This site on a 3'(2'),5'-bisphosphate nucleotidase CysQ family protein poses a mixed chemical problem: largely nonpolar strands lie beside loops and helices that carry acidic side chains, and a single binder face meets both.

Target sequence: MTVDAVDARLLNELARLCVEAGRTILDVYEAESIAVRAKDDRSPVTEADERAEAILISGLAALFPHVPVIAEEASSRDGAPSSAPKTFLLVDPLDGTREFIARNGEFTVNVGLVSGGVPVAGCVHAPALGATWIGATGLG

Starting design, an 88-residue minibinder: MKKKEFKAKVKAYLKEFDGPYREEILEFAEEVVEFFDEDDETYEEFVEFFLGVLSMAKLFKRGGADGGKILKKAFKRIRALVKKAKKQ

Here is the predicted structure of the unmutated complex.
Amino acid sequence: MTVDAVDARLLNELARLCVEAGRTILDVYEAESIAVRAKDDRSPVTEADERAEAILISGLAALFPHVPVIAEEASSRDGAPSSAPKTFLLVDPLDGTREFIARNGEFTVNVGLVSGGVPVAGCVHAPALGATWIGATGLG
Amino acid sequence: MKKKEFKAKVKAYLKEFDGPYREEILEFAEEVVEFFDEDDETYEEFVEFFLGVLSMAKLFKRGGADGGKILKKAFKRIRALVKKAKKQ
């Protein structure tokens, strides 16, 4: 019911979701070879970002129903603009645009859950490196 | 939280963590302090939100993320919320 506490199961589901988004990024990364580079760097990185975002938004809505995502549009009239949410998600589907273009593998998928001023759970996944970091504070 | 305590926590973050947007973080802390009364429930909500964002950005950086884009997005959103609260 409340998202003040995240157990190991939710942490694992969050990591799995980030890995899934990362696989989508890799599909674009591996398919968008040297030929796309001649035009500009925006097309393949934008596609990767948008695909990853769709996966993350859909999965986070299932894992954390009714929790607002700060990286999303907030111009909706639904969101009563004068108060800050107590619990929210920070999402960056593809961090490291330069790293993506440079093909050094150091780009990441990033999701964080904040509640009550505390980072409850976070995931940073580097799909090209096969590395996933999961962290939480205050859940001891 | 008292305004003096909030400002101290922000300064401790900046001393401890050499991340992006340092001047913007200070400007925002001052805006929150100037606009809200300590007794205001809205003040406590913004302070909590602000510190939560800073704490998460720290964790992302420890996990290997650049952190700048996430922080930029979050503070842009916070700034919009504060400005709307000021208009009310």
């Amino acid at each position: 019911m409340t998202v003040d506490a995240v157990d190991a199961r939710l942490l694992n589901e969050l990591a799995r979701l980030c890995v899934e988004a990362g696989r989508t990024i890799l599909d674009v990364y591996e398919a968008e070879s040297i030929a796309v580079r001649a035009k500009d760097d925006r097309s393949p990185v934008t596609e990767a970002d948008e695909r990853a975002e769709a996966i993350l938004i859909s999965g986070l809505a299932a894992l954390f129903p009714h929790v607002p995502v700060i990286a999303e549009e907030a111009s909706s009239r639904d969101g009563a603009p004068s108060s800050a949410p107590k619990t929210f998600l920070l999402v960056d589907p593809l961090d490291g645009t330069r790293e993506f273009i440079a093909r050094n593998g150091e780009f990441t998928v990033n999701v964080g859950l904040v509640s009550g001023g505390v980072p409850v759970a976070g995931c940073v996944h580097a799909p090209a490196l096969g590395a996933t970091w999961i962290g939480a504070t205050g859940l001891g | 939280m008292k305004k003096k305590e909030f400002k101290a926590k922000v300064k401790a973050y900046l001393k401890e963590f050499d991340g992006p947007y340092r001047e913007e973080i200070l400007e925002f802390a001052e805006e929150v302090v100037e606009f809200f009364d300590e007794d205001d429930e809205t003040y406590e909500e913004f302070v909590e939100f602000f510190l939560g964002v800073l704490s998460m950005a720290k964790l992302f950086k420890r996990g290997g993320a650049d952190g700048g884009k996430i922080l930029k997005k979050a503070f842009k959103r916070i700034r919009a919320l504060v400005k709307k609260a000021k208009k009310q």

All structures and binding effects described here are computed predictions, and none is an experimental result.

At the start, binder helix 3 lays F49, V53, M56, L59 and F60 against the target's strands. The following loop meets target D95, and helix 4 runs from target D92 toward target P81 and A84. Each round edits the incumbent, the best design so far.

## Round 1

With E45D, D66L and R77T, the design ranks about level with the start, which remains the incumbent. Binder D45 gains a salt bridge to target K86, and T77 keeps the contact with target I70. Leucine at 66 removes a negative charge beside target D95 and touches target E99. These plausible gains bring no clear net benefit.

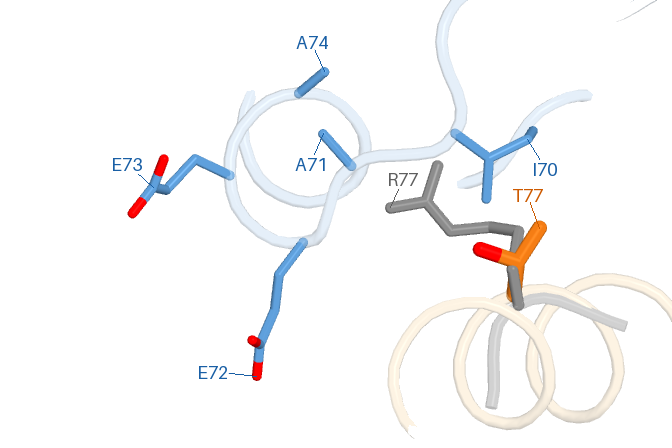
R77T near target I70, A71 and E72, with the old side chain gray, the new one orange and target residues blue. Each close-up shows one of several predicted models, with close polar atoms joined by dashes; the text follows the consensus of the predictions, so the two can differ.

## Round 2

E45H, E48M and M56E are predicted to destabilize the complex severely, and the variant cannot be placed reliably. In the incumbent, M56 nestles among target L90, G112, L113, V114 and P119. Burying a carboxylate there is the likeliest cost, although the other edits may contribute.

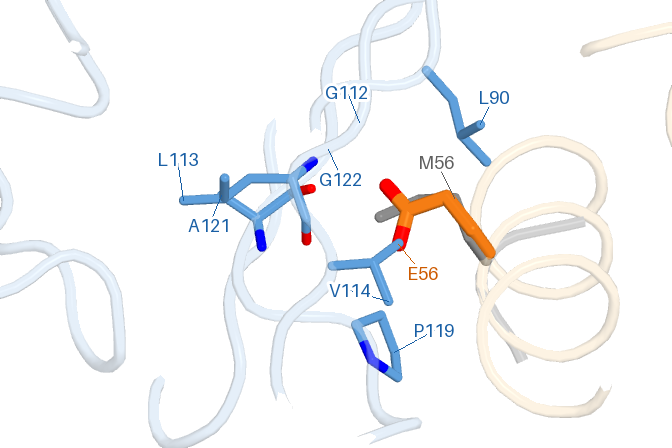
M56E with target L90, G112, L113, V114 and P119.

## Round 3

F46Y, D66S and R77T leave the ranking essentially unchanged and are not kept. Binder Y46 touches target A84 as phenylalanine does, S66 replaces a like-charge pairing with a hydrogen bond to target D95, and position 77 shifts from target I70 to P81. Again, relieving the repulsion appears insufficient.

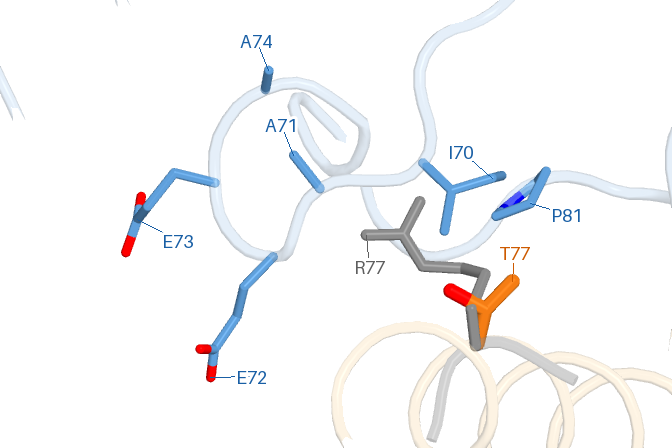
R77T with target I70, E72 and P81.

## Round 4

The variant carrying E48L, F49W and G67M ranks far lower, with no dependable binding geometry. The incumbent's F49 sits among target I70, A84, P85 and F88, where tryptophan may be too large. Replacing binder G67 could also restrict the loop beside target D95.

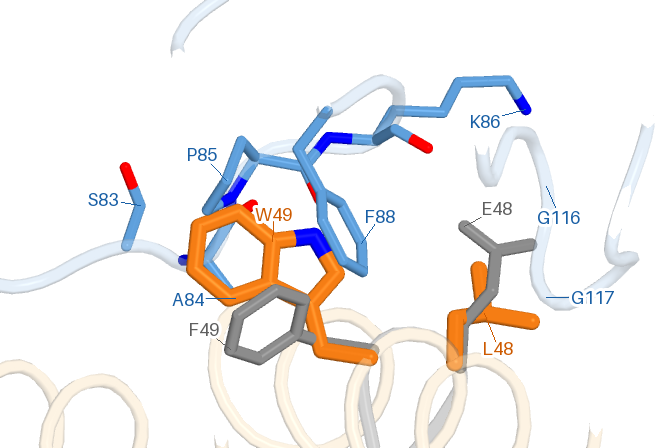
F49W and E48L laid onto the earlier design's pose, near target A84, P85, F88 and G116.

## Round 5

Together, M56P and F60M are predicted to destabilize the complex greatly, leaving its arrangement uncertain. Proline probably distorts helix 3 while removing methionine's reach across the target's strands. The second edit gives up a ring that rests on target N110, V111, G112 and V124.

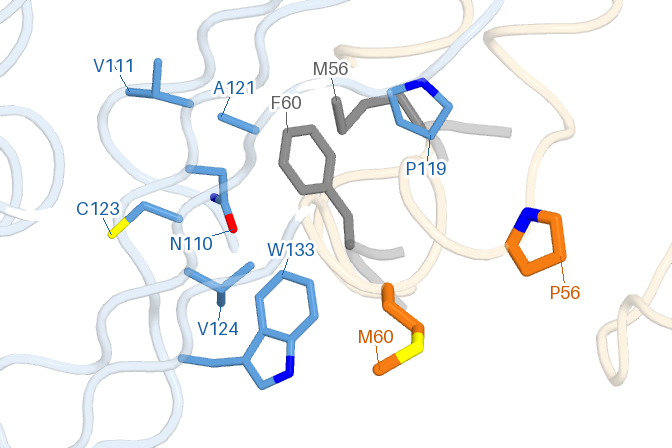
M56P and F60M overlaid on the earlier pose, with target N110, V111, P119 and V124.

## Round 6

L51F, G67E and K73E rank far below the incumbent, and no trustworthy complex emerges. Before the edits, binder G67 lies near target D95, K73 rests on target A71, and L51 only grazes target G117. Adding glutamates near an acidic stretch of the target plausibly causes repulsion.

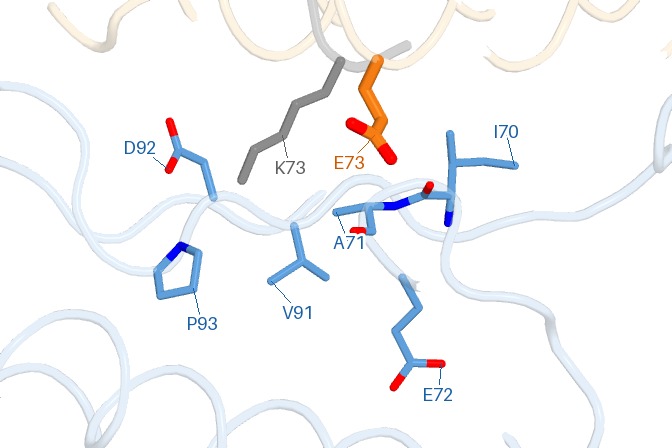
K73E overlaid on the earlier pose, with target A71, E72 and D92.

## Round 7

D66K and R77Y are predicted to stabilize the complex, and this variant becomes the incumbent. Binder K66 keeps the backbone hydrogen bond to target D95 and replaces the like-charge pairing with a salt bridge to target E99. Where arginine touches target I70, tyrosine also covers target P81 and P85. Binder V53 now meets target L90, and binder G67 forms a backbone hydrogen bond to target D95.

A complementary charge and a ring against prolines are both reasonable explanations, but their shares cannot be separated.

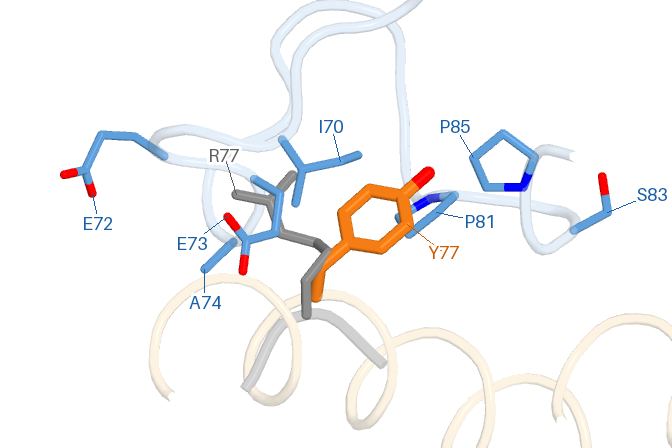
R77Y with target I70, P81 and P85.

## Round 8

Adding F46I, F60W and K73F gives a design that ranks higher, and all three edits carry forward. The larger ring of W60 extends to target L90, V91 and D92 and donates a hydrogen bond to the backbone of target V111, which phenylalanine cannot do. Binder F73 spreads beyond target A71 to target I70, E72 and S75, while I46 largely withdraws from target A84.

Elsewhere, binder K66 gains a salt bridge to target E106 but packs less against target D95, and Y77 bonds to the backbone of target S83. Broader aromatic coverage may underlie the gain, though no edit is isolated.

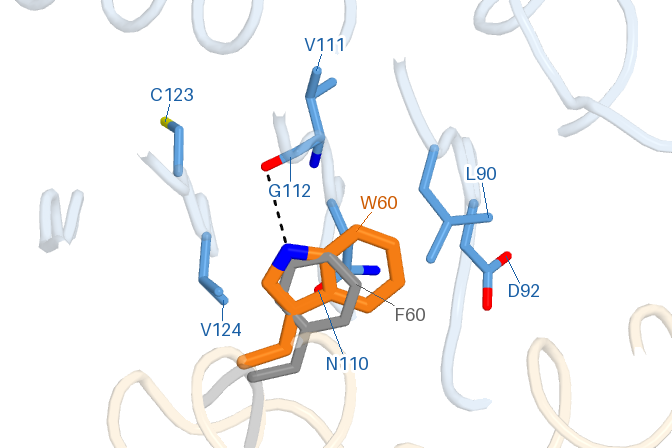
F60W with target L90, D92, N110, V111 and V124.

## Round 9

F49L, G63A and L81I are predicted to stabilize the complex further, giving a new incumbent. The methyl group of A63 rests on target V124 and W133, which glycine scarcely reaches. Binder L49 retains target A84, P85 and F88 but lets go of target I70, and I81 retains target P81, S83 and A84 but not S82. Binder K84 gains a hydrogen bond to the backbone of target A80, while Y77 loses its bond to target S83.

Since several contacts disappear, the combined benefit may reflect a better fit.

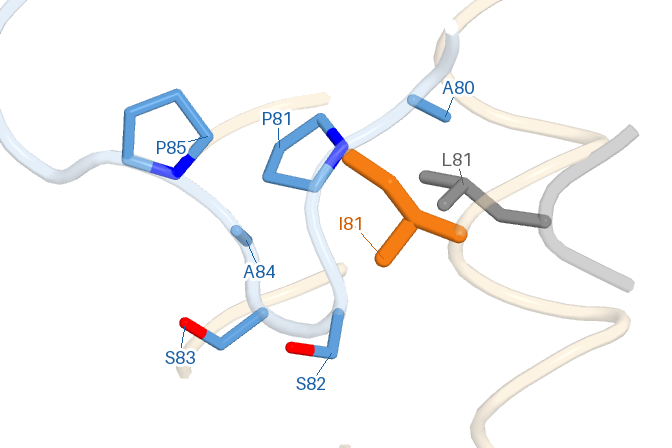
L81I with target A80, P81, S83 and A84.

## Round 10

With I46R, E48Q and I81M, the design ranks far lower. Each new side chain keeps its predecessor's partners: R46 brushes target A84, Q48 lies against target G116, and M81 meets target P81, S83 and A84. The contacts do not explain so large a drop.

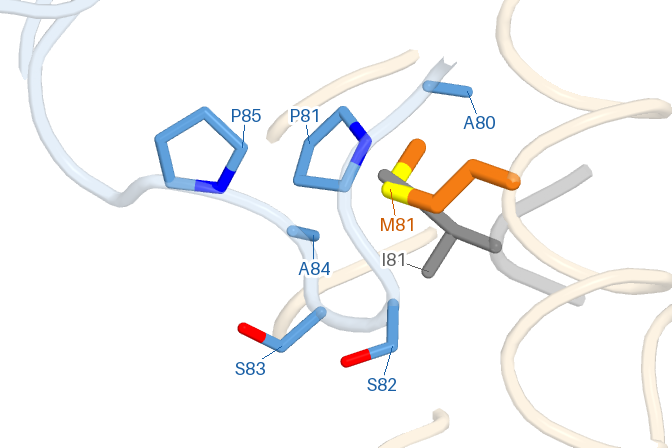
I81M with target P81, S83 and A84.

## Round 11

K4E and R62E make no appreciable difference to the ranking, so the incumbent stands. Neither position holds a lasting contact with the target before or after, which probably explains why the charge reversals are tolerated.

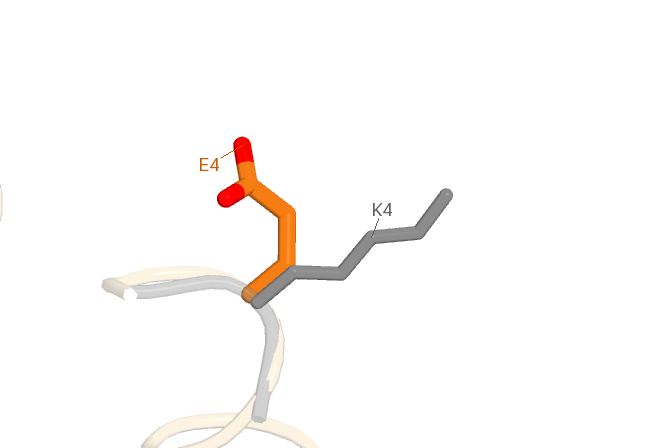
K4E, with no target residue close enough to be drawn.

## Round 12

L49F, I78M and I81M are predicted to destabilize the complex. The restored F49 touches target A84, P85 and F88 just as leucine does. Binder M81 loses target S83, K84 picks up target S82, and position 78 stays off the interface. Methionine at 81 has now appeared in two lower-ranking variants, which casts suspicion on it without isolating it.

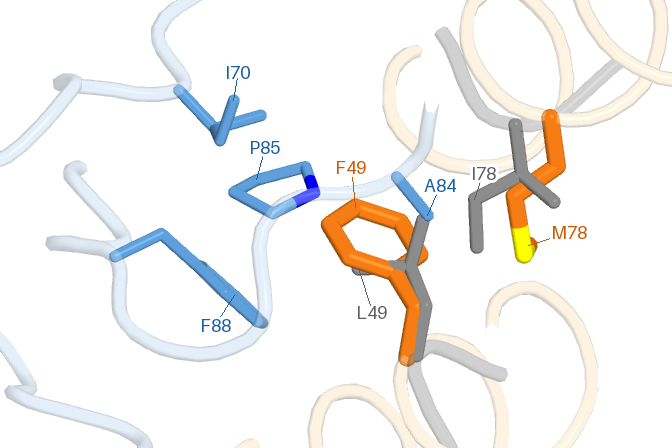
L49F and I78M with target I70, A84, P85 and F88.

## Round 13

The pair L49A and K66I ranks far lower, and the binder finds no well-defined placement. Alanine would leave a gap where leucine meets target A84, P85 and F88, and isoleucine cannot keep the salt bridge to target E106. Because uncharged residues at 66 are tolerated in rounds 1 and 3, the truncation at 49 seems the likelier cause.

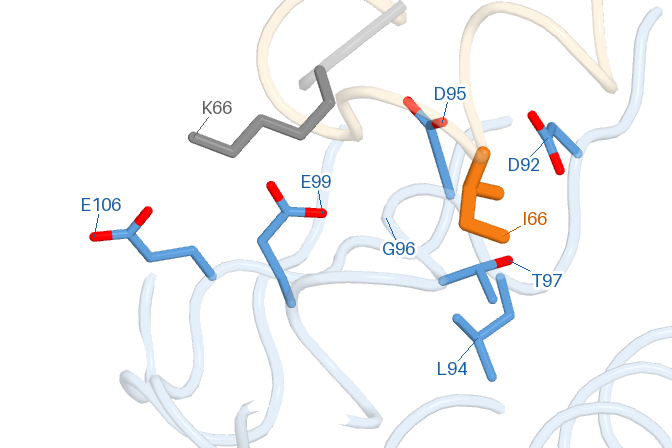
K66I overlaid on the earlier pose, with target D95, E99 and E106.

## Round 14

E48F and I81Y rank about even with the incumbent and are set aside. Binder F48 extends from target G116 to G117, and Y81 keeps isoleucine's partners. A backbone hydrogen bond forms between binder G52 and target G117, while binder K84 loses its bond to target A80. Both edited positions seem to accept a ring without clear benefit.

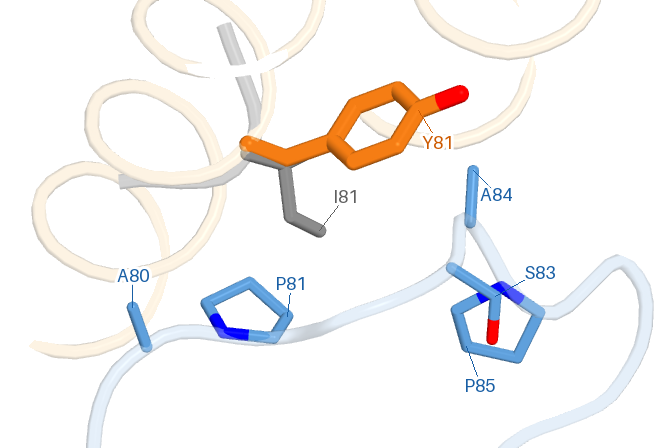
I81Y with target A80, P81, S83 and A84.

## Round 15

L49Q, K69Y and K84T are predicted to destabilize the complex sharply, with no credible bound arrangement. The incumbent's K69 forms salt bridges with target D49 and D92 and a hydrogen bond to the backbone of target L94, a network that neutral tyrosine cannot reproduce. Glutamine also brings a polar group toward target F88, and threonine is probably too short to reach target A80. Any of these could contribute.

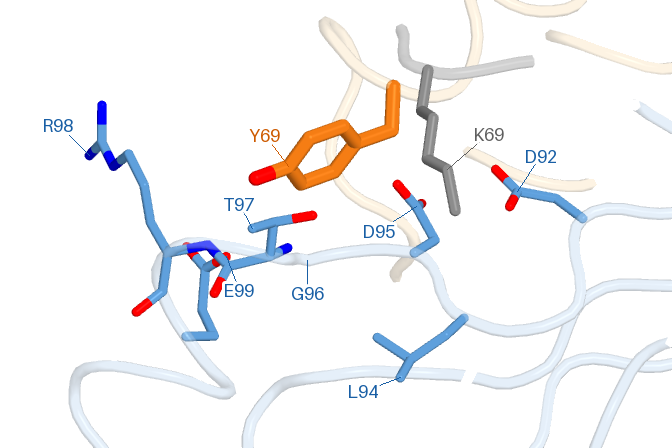
K69Y overlaid on the earlier pose, with target D92, L94 and D95.

## Round 16

After W60F, K72R and Y77L, the ranking holds roughly steady and the incumbent stays. Binder F60 gives up target L90, V91 and D92 and the hydrogen bond to target V111. Meanwhile, R72 gains a salt bridge to target E72, and L77 adds target S75 and A80 to tyrosine's partners. Either gains offset losses, or tryptophan and tyrosine matter less than their contacts suggest.

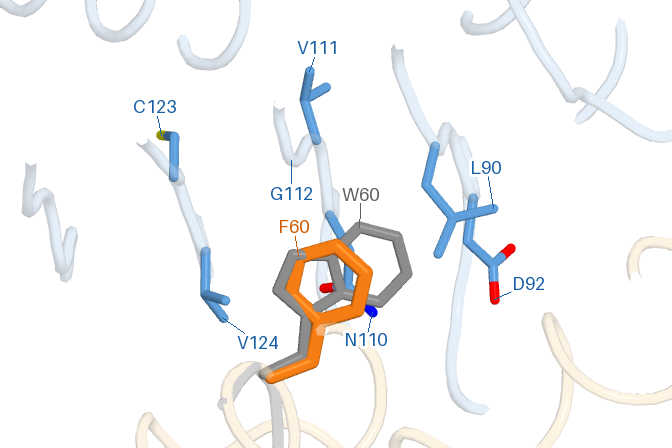
W60F with target L90, D92, V111 and V124.

## Round 17

A design with A63W and Q88L ranks far lower and yields no reliable interface. Binder Q88 only skims target S82, whereas A63 sits directly against target V124 and W133. Tryptophan probably overfills a space that accommodates glycine or alanine.

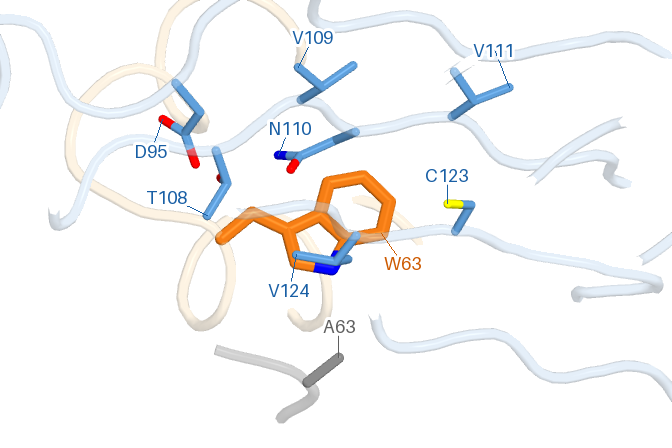
A63W overlaid on the earlier pose, with target T108, N110 and V124.

## What the predictions favor

The best design overall comes from round 9 and carries F46I, F49L, F60W, G63A, D66K, K73F, R77Y and L81I. It ranks far higher than the start, and its interface is predicted with confidence.

Final sequence: MKKKEFKAKVKAYLKEFDGPYREEILEFAEEVVEFFDEDDETYEEIVELFLGVLSMAKLWKRAGAKGGKILKFAFKYIRAIVKKAKKQ

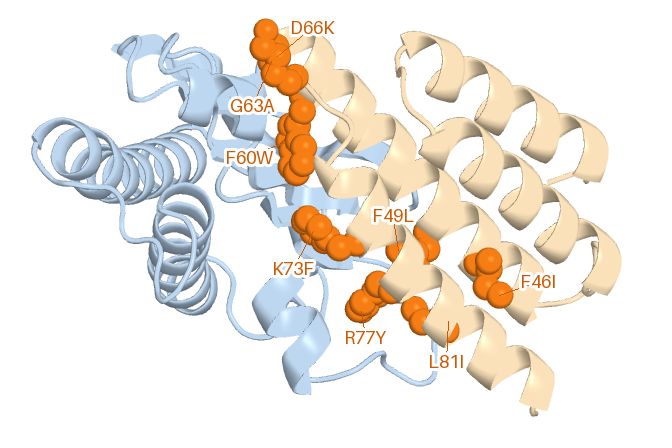
The final complex, with the target pale blue, the binder pale orange and side chains that differ from the start as orange spheres.

Because every round combines edits, preferences at single positions remain inferences. Along helix 3, the predictions favor a nonpolar face sized to the target's strands: leucine at 49 against target F88, methionine at 56 between target L90 and P119, an aromatic ring at 60 over target V111, and alanine at 63 against target V124 and W133. The unedited binder residues V53 and L59 complete this face.

Near the target's acids, they favor lysines at 66 and 69, facing target E106 and D92 respectively, with glycine kept at 67. Farther along helix 4, they favor phenylalanine at 73 and tyrosine or leucine at 77 over target I70, and isoleucine or tyrosine at 81 against the target loop from P81 to A84.

The changes to avoid are those found in lower-ranking designs, chiefly a charge or proline at 56, a tiny, polar or very large residue at 49, bulk at 63, acids at 67 and 73, loss of the lysine at 69, and possibly methionine at 81.